Client: A tyrosine stands out at this site, in a loop just beyond a helix of the target, a DUF177 domain-containing protein from Campylobacterales.

The target sequence is: MKIEFRKLPTVKKDFSTSLLSVKFEGTFCKISSTLAKFETTLRGTIECACCRCSETDTLDLDETFDFLVSDRVHKNEESEDLIIELNNDIIDFDEIIQSEVASFQSEYYLCDTCKENNEDFEKEF

The starting minibinder, 90 residues long, is: SLKERRKELFKEAEELFEKLEKSPVTKEDIDRVIELIQKFIKNFPEYRFKLELFEELLESVKNRPPFNESLARRYIKKLREFLERIKENQ

The two are predicted to dock like this:
Amino acid sequence: MKIEFRKLPTVKKDFSTSLLSVKFEGTFCKISSTLAKFETTLRGTIECACCRCSETDTLDLDETFDFLVSDRVHKNEESEDLIIELNNDIIDFDEIIQSEVASFQSEYYLCDTCKENNEDFEKEF
Amino acid sequence: SLKERRKELFKEAEELFEKLEKSPVTKEDIDRVIELIQKFIKNFPEYRFKLELFEELLESVKNRPPFNESLARRYIKKLREFLERIKENQ
Repeated sequence: MKIEFRKLPTVKKDFSTSLLSVKFEGTFCKISSTLAKFETTLRGTIECACCRCSETDTLDLDETFDFLVSDRVHKNEESEDLIIELNNDIIDFDEIIQSEVASFQSEYYLCDTCKENNEDFEKEF
Repeated sequence: SLKERRKELFKEAEELFEKLEKSPVTKEDIDRVIELIQKFIKNFPEYRFKLELFEELLESVKNRPPFNESLARRYIKKLREFLERIKENQ
């Protein structure tokens, strides 16, 4: 799903889209001529590898994901908000989903088996 | 010793992350972070799979126009948290 930044409303509008097993939904609206606010959730399942054994598990994803979108270069980093700068005025929802899912898949994770073994190994000191 | 090399690597990482907090993140900074990741892969091969995912994530931000500094900061923060979890398991 793709939309043009210039077509975003100034009042909150609901959206819902999905990619594979992840549902991306929430609201968006322009908050200025160059910024839009997204208040969203990512829900579904993702595949994550265990840090110890590399076996892939299916984990539930239920995360709040709020961010700003900008149609131009934004140099001011005093804000702690995530600001996604657009390529050619297009908001590509699939790209946003893929990027955020990849970031979750990189996080530290131990499966139940390795978690038990890791506790025993760590306490051996 | 390996233990001393690992300790120095965590110190190197923290110094880099503190520097990056104080100034805008550039593509060249991403290269420094990727070099750090490669050092961690060599010294912590058991975490290679996850560290390679971070490397791919940062390469993606660096190479896809426009350069999204805010997104780069998010991924660097996630990497910093991951490395802290590794440190705690030492």

How should I read the effects of replacements in the binder?

Consultant: Every structure and outcome comes from a computed model of the interface, unconfirmed by experiment. Each variant is compared with the parent sequence, the best design up to that point.

Client: Take Arg74Thr with Phe82Leu, in binder helix 4. Arg74 touches target Leu82 and forms a salt bridge with Glu100, while Phe82 rests against target Cys51, Glu107 and that tyrosine, Tyr108.

Consultant: The pair is predicted to be very harmful, leaving no reliable binding pose. Losing both a charge pair and an aromatic contact may explain it.

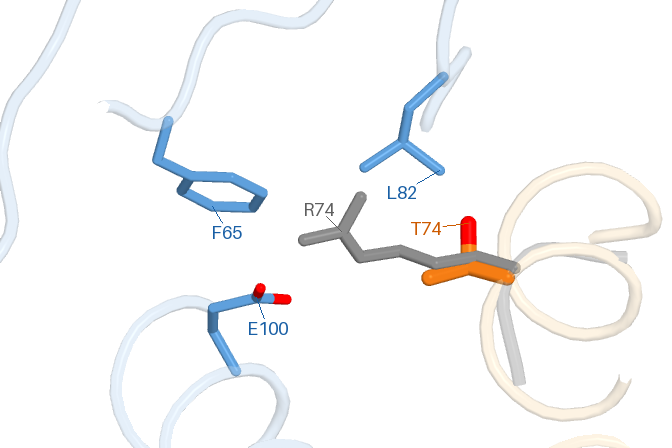
Arg74Thr on the parent pose near target Phe65, Leu82 and Glu100, with the old side chain gray, the new orange and target residues blue. Dashes in these pictures mark polar contacts in a single prediction; a bond that most other predictions lack is treated as absent in the text.

Client: What about Phe82Thr with Arg64Glu? From a binder loop, Arg64 forms a salt bridge with target Glu95.

Consultant: The calculation strongly disfavors them and cannot place the binder confidently. Glutamate probably repels target Glu95, and threonine offers less packing surface than phenylalanine.

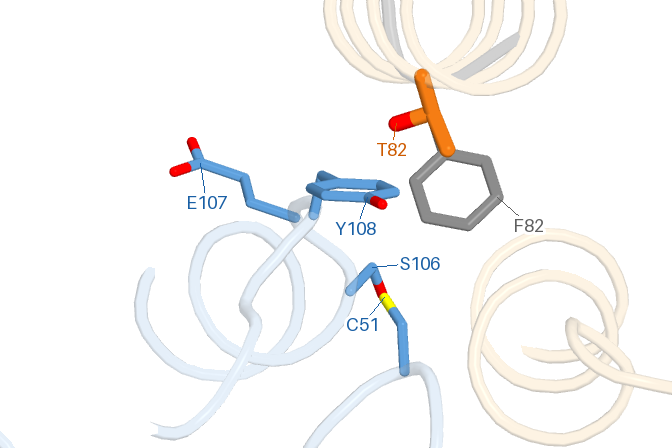
Phe82Thr on the parent pose, near target Cys51, Glu107 and Tyr108.

Client: And Asn43Leu with Ser60Lys, in helices 2 and 3? Neither original residue has a steady target contact.

Consultant: This variant is computed to be favorable and becomes the parent sequence. Neither new residue makes steady contact either, so the cause is unclear. Elsewhere, binder Arg64 gains a hydrogen bond to the target's Glu85 backbone, and binder Asn68 leaves target Ile84 and Glu85 to bond with the Ile83 backbone.

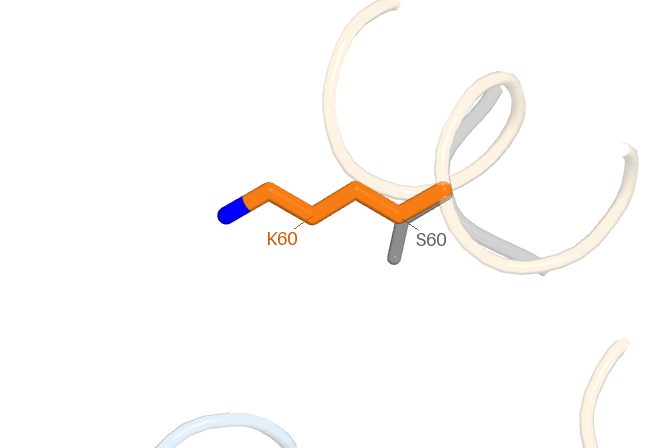
Ser60Lys, with no target residue close enough to draw.

Client: How do Tyr47Trp and Arg64Asn fare? Loop residue Tyr47 lies against target Cys51 and Tyr108, and Arg64 now holds target Glu85 and Glu95.

Consultant: They are predicted to destabilize the complex greatly, and no dependable pose emerges. Asparagine cannot keep the salt bridge, and tryptophan may be too bulky.

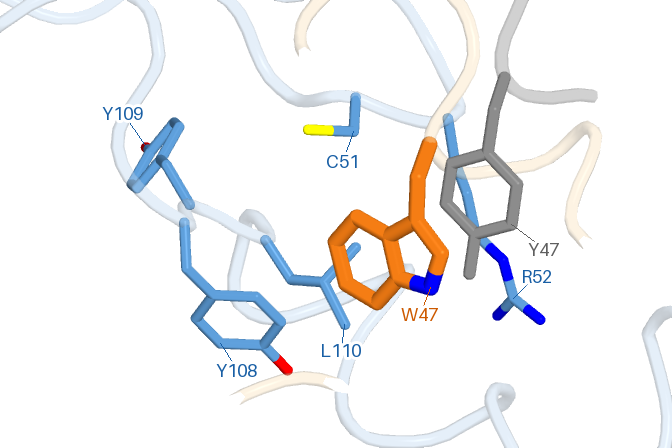
Tyr47Trp beside target Cys51, Arg52 and Tyr108.

Client: Binder Phe82 and Arg85 both touch target Tyr108. What happens with Phe82Lys and Arg85Lys?

Consultant: That combination is computed to be highly unfavorable, with the binder's placement uncertain. Lysines lack the flat faces of phenylalanine and arginine, which may suit the tyrosine ring.

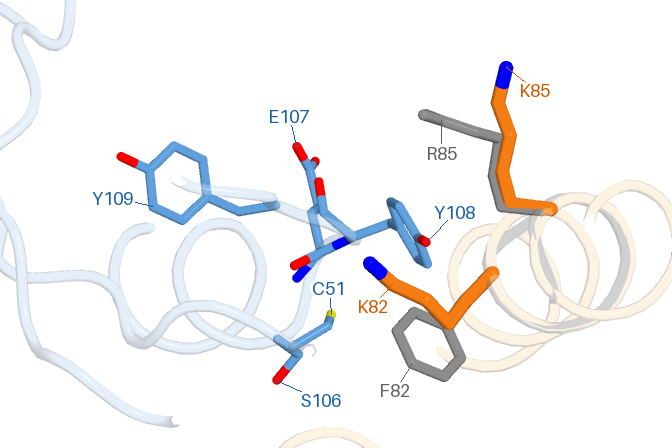
Phe82Lys and Arg85Lys on the parent pose, near target Cys51, Glu107 and Tyr108.

Client: Consider Leu71Arg with Gln90Arg. Leu71, in helix 4, meets target Leu82, while terminal Gln90 has no steady partner.

Consultant: These are predicted to be harmful. Arg71 reaches target Ile84 and pairs with Glu95, Arg90 stays unengaged, and binder Arg64 loses its backbone hydrogen bond. The added salt bridge apparently fails to repay that loss and the missing leucine contact.

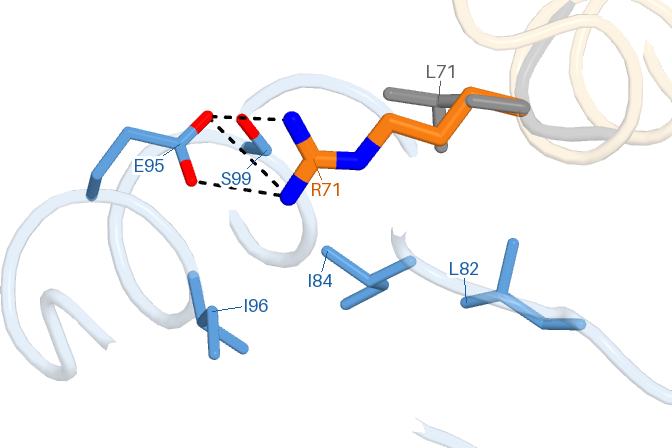
Leu71Arg among target Leu82, Ile84 and Glu95.

Client: What of Pro66Tyr with Tyr75Gln? Loop residue Pro66 sits against target Glu85 and Asn87. Tyr75, in helix 4, hydrogen-bonds to target Ser99 and touches Ser103.

Consultant: They are heavily disfavored by the calculation, which finds no trustworthy pose. Removing proline may loosen the loop, though the lost tyrosine could matter too.

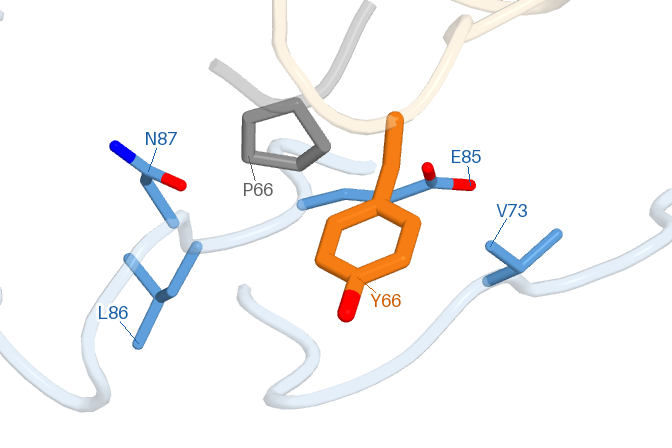
Pro66Tyr near target Glu85, Leu86 and Asn87.

Client: Suppose Phe82Tyr, at the contact with target Cys51, Glu107 and Tyr108, comes with Glu69Ala, a helix 4 position without steady contacts.

Consultant: The result is computed to be very unfavorable, without a reliable pose. The added hydroxyl may fit poorly in a snug spot, although an indirect effect of Glu69Ala remains possible.

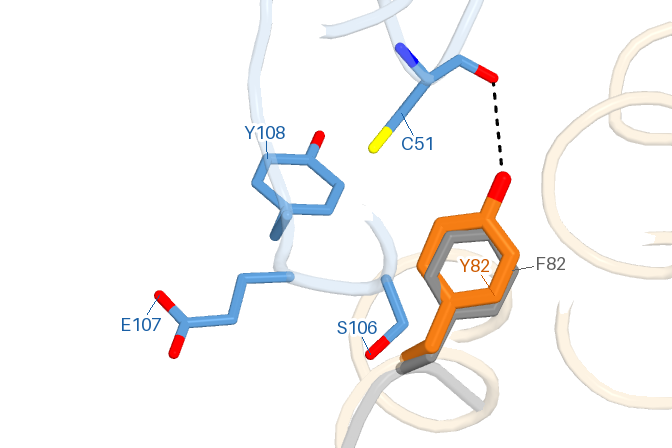
Phe82Tyr beside target Cys51, Glu107 and Tyr108.

Client: In helix 3, Lys50 hydrogen-bonds to the backbone of target Ala49, Gln105 and Glu107 and touches Cys51 and Ser106. Binder Phe54 also touches that serine. What do Lys50Tyr and Phe54Gln do?

Consultant: They are predicted to destabilize the complex severely. The pose shifts, with Tyr50 against target Cys51, Glu107 and Tyr108, and Gln54 bonded to the target's Ser106 backbone. The likely cost is lysine's ammonium group, which can serve several backbone carbonyls at once.

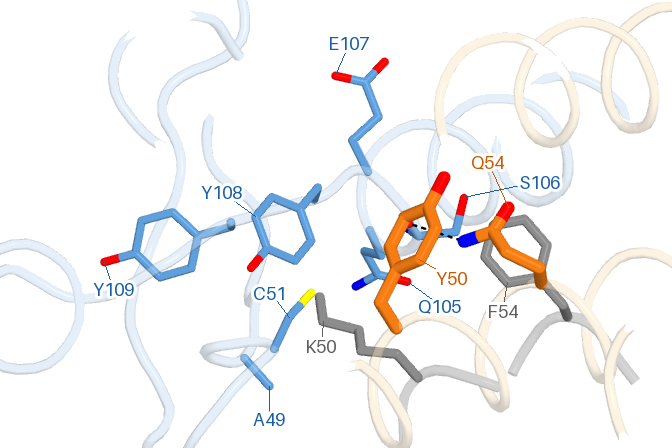
Lys50Tyr and Phe54Gln near target Ala49, Gln105, Ser106 and Glu107.

Client: What if Tyr47Trp, beside target Cys51 and Tyr108, accompanies Leu57Lys? Leu57, in helix 3, covers target Ala102 and Ser103.

Consultant: This variant is predicted to be very harmful, and its pose is unresolved. Lysine may bring charge against an uncharged patch, but both variants containing Trp47 lose the pose, so either replacement could be responsible.

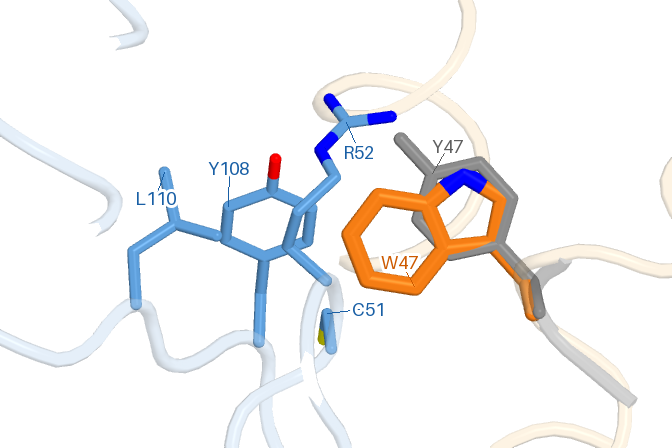
Tyr47Trp on the parent pose, near target Cys51, Arg52 and Tyr108.

Client: How about Phe54Asn with Asn89Ile? Phe54 leans on target Ser106, and Asn89, ending helix 4, hydrogen-bonds to target Tyr108.

Consultant: Together they are predicted to stabilize the complex, and both enter the parent sequence. Asn54 hydrogen-bonds to the target's Ser106 backbone and Ile89 lies against target Tyr108, while binder Tyr75 and Lys78 lose touch with target Ser103. An amide plausibly suits exposed backbone, and a hydrocarbon suits the ring, but neither earns separate credit.

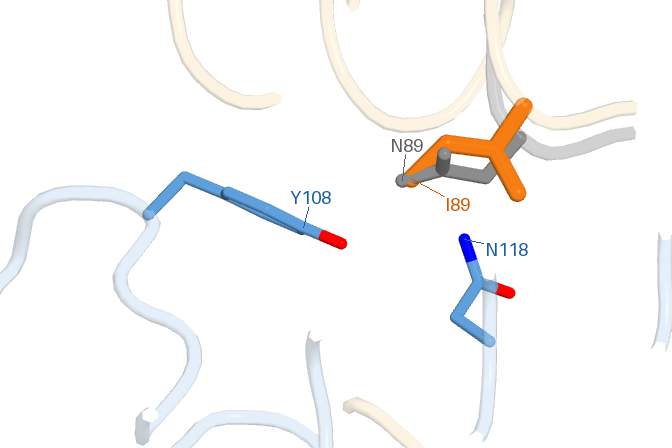
Asn89Ile with target Tyr108 and Asn118.

Client: And Leu53Ile with Ile86Val? Leu53, in helix 3, touches target Ser106, whereas Ile86, in helix 4, has no steady target contact.

Consultant: The calculation strongly disfavors even this conservative pair and gives no dependable pose. Contacts explain little here, though side chains branched near the backbone may suit these helices poorly or alter their packing.

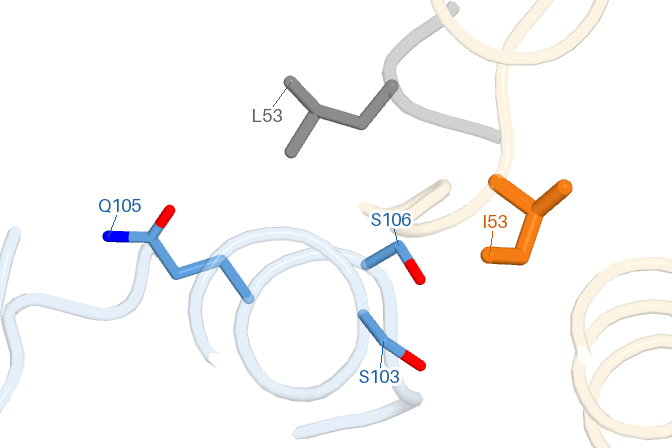
Leu53Ile on the parent pose, near target Ser103, Gln105 and Ser106.

Client: What follows from Asn68Trp and Arg85Leu? Loop residue Asn68 bonds to the target's Ile83 backbone and touches Glu85, while Arg85 meets target Tyr108.

Consultant: They are computed to be highly unfavorable, leaving the placement uncertain. Tryptophan probably cannot reproduce the compact amide's backbone bond, although its effect is not isolated.

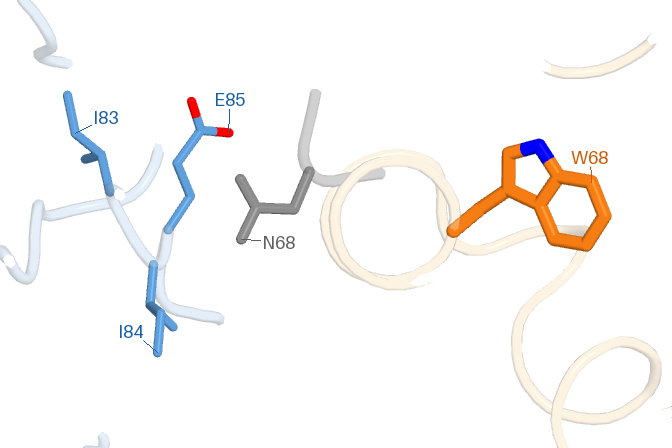
Asn68Trp on the parent pose, near target Ile83, Ile84 and Glu85.

Client: In helix 4, Arg74 and Lys78 form salt bridges with target Glu100 and Glu107, respectively. What about Arg74Lys with Lys78Phe?

Consultant: The pair is predicted to be very harmful, with no reliable pose. Phenylalanine removes one positive charge, and lysine may lack the reach to stand in for arginine.

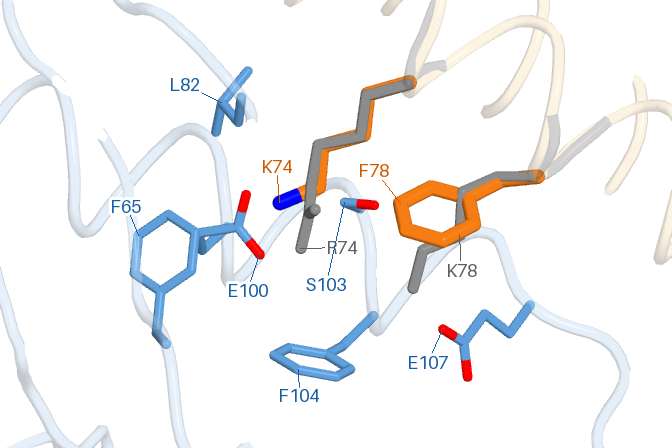
Arg74Lys and Lys78Phe on the parent pose, near target Leu82, Glu100 and Glu107.

Client: Take Pro65Ser with Ser70Trp. Loop residue Pro65 grazes target Asn87. Ser70, early in helix 4, touches target Ile83 and bonds to its backbone.

Consultant: These are strongly disfavored by the calculation. Ser65 still brushes target Asn87, and Trp70 touches target Ile83 without the hydrogen bond. That bond may matter more than bulk, though the loop could also miss proline's rigidity.

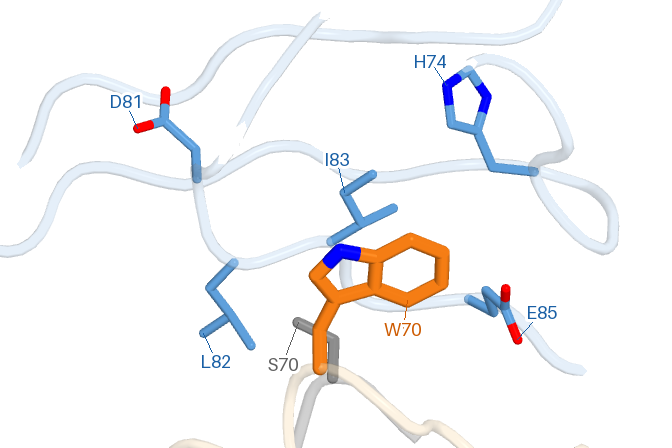
Ser70Trp beside target Asp81, Leu82 and Ile83.

Client: Where do Phe82Met and Arg85Leu land? Both original residues touch target Tyr108, and Phe82 also reaches target Cys51 and Glu107.

Consultant: They are computed to be unfavorable. Both still touch target Tyr108, but Met82 loses the other two partners, suggesting that phenylalanine spans this patch better.

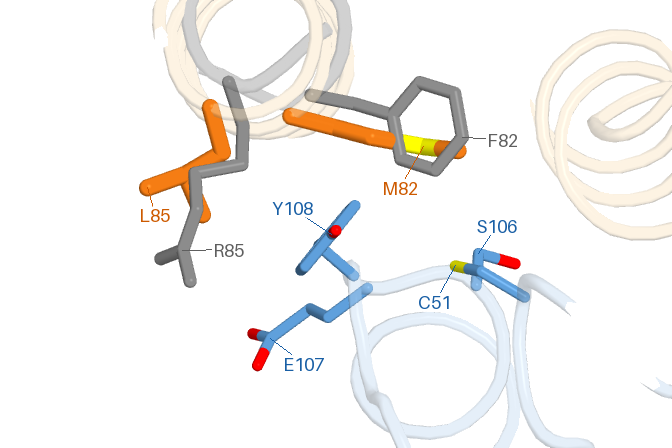
Phe82Met and Arg85Leu near target Cys51, Glu107 and Tyr108.

Client: And Leu53Tyr with Arg64Tyr, where Leu53 meets target Ser106 and Arg64 holds target Glu85 and Glu95?

Consultant: They are predicted to destabilize the complex greatly. Tyr53 adds contacts with target Ala102 and Gln105, hydrogen-bonding to the latter. Tyr64 hydrogen-bonds to target Glu95, but the salt bridge and backbone bond are gone, which probably outweighs those gains.

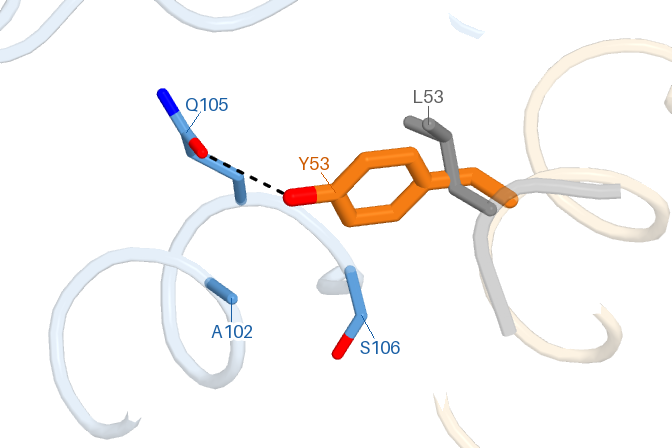
Leu53Tyr against target Ala102, Gln105 and Ser106.

Client: Which design comes out best overall?

Consultant: The one carrying Asn43Leu, Phe54Asn, Ser60Lys and Asn89Ile. It is computed to be far more favorable than the start, with a confidently predicted interface.

Its sequence is: SLKERRKELFKEAEELFEKLEKSPVTKEDIDRVIELIQKFIKLFPEYRFKLELNEELLEKVKNRPPFNESLARRYIKKLREFLERIKEIQ

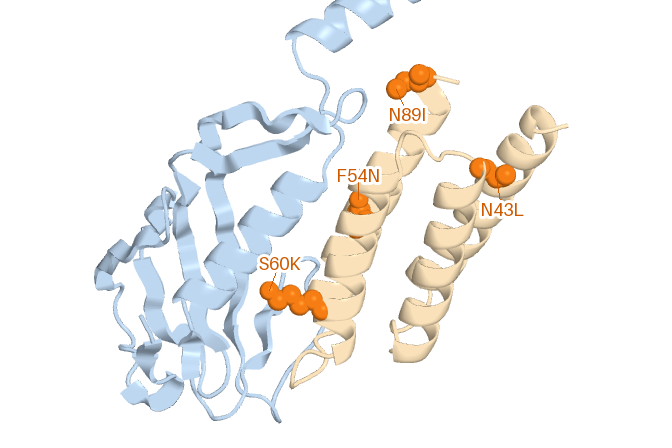
The final complex, with the target pale blue, the binder pale orange and side chains that differ from the start as orange spheres.

Client: What does this target want from a binder?

Consultant: The replacements come in pairs, so single-position preferences are inferences. Around target Cys51 and Tyr108, the predictions favor flat or nonpolar surfaces, supplied by binder Tyr47, Phe82, Arg85 and Ile89. Along the target helix, they favor keeping binder Leu53 and Leu57.

They also favor hydrogen-bonding side chains facing exposed target backbone, namely binder Lys50, Asn54, Arg64, Asn68 and Ser70. Positive charges at binder Arg64, Arg74 and Lys78 meet target Glu95, Glu100 and Glu107, respectively.

The predictions argue against trading those polar anchors for bulky aromatics, removing the charge of binder Arg64, or replacing binder Phe82, even with tyrosine. They favor designs that keep this network intact and adjust the positions around it.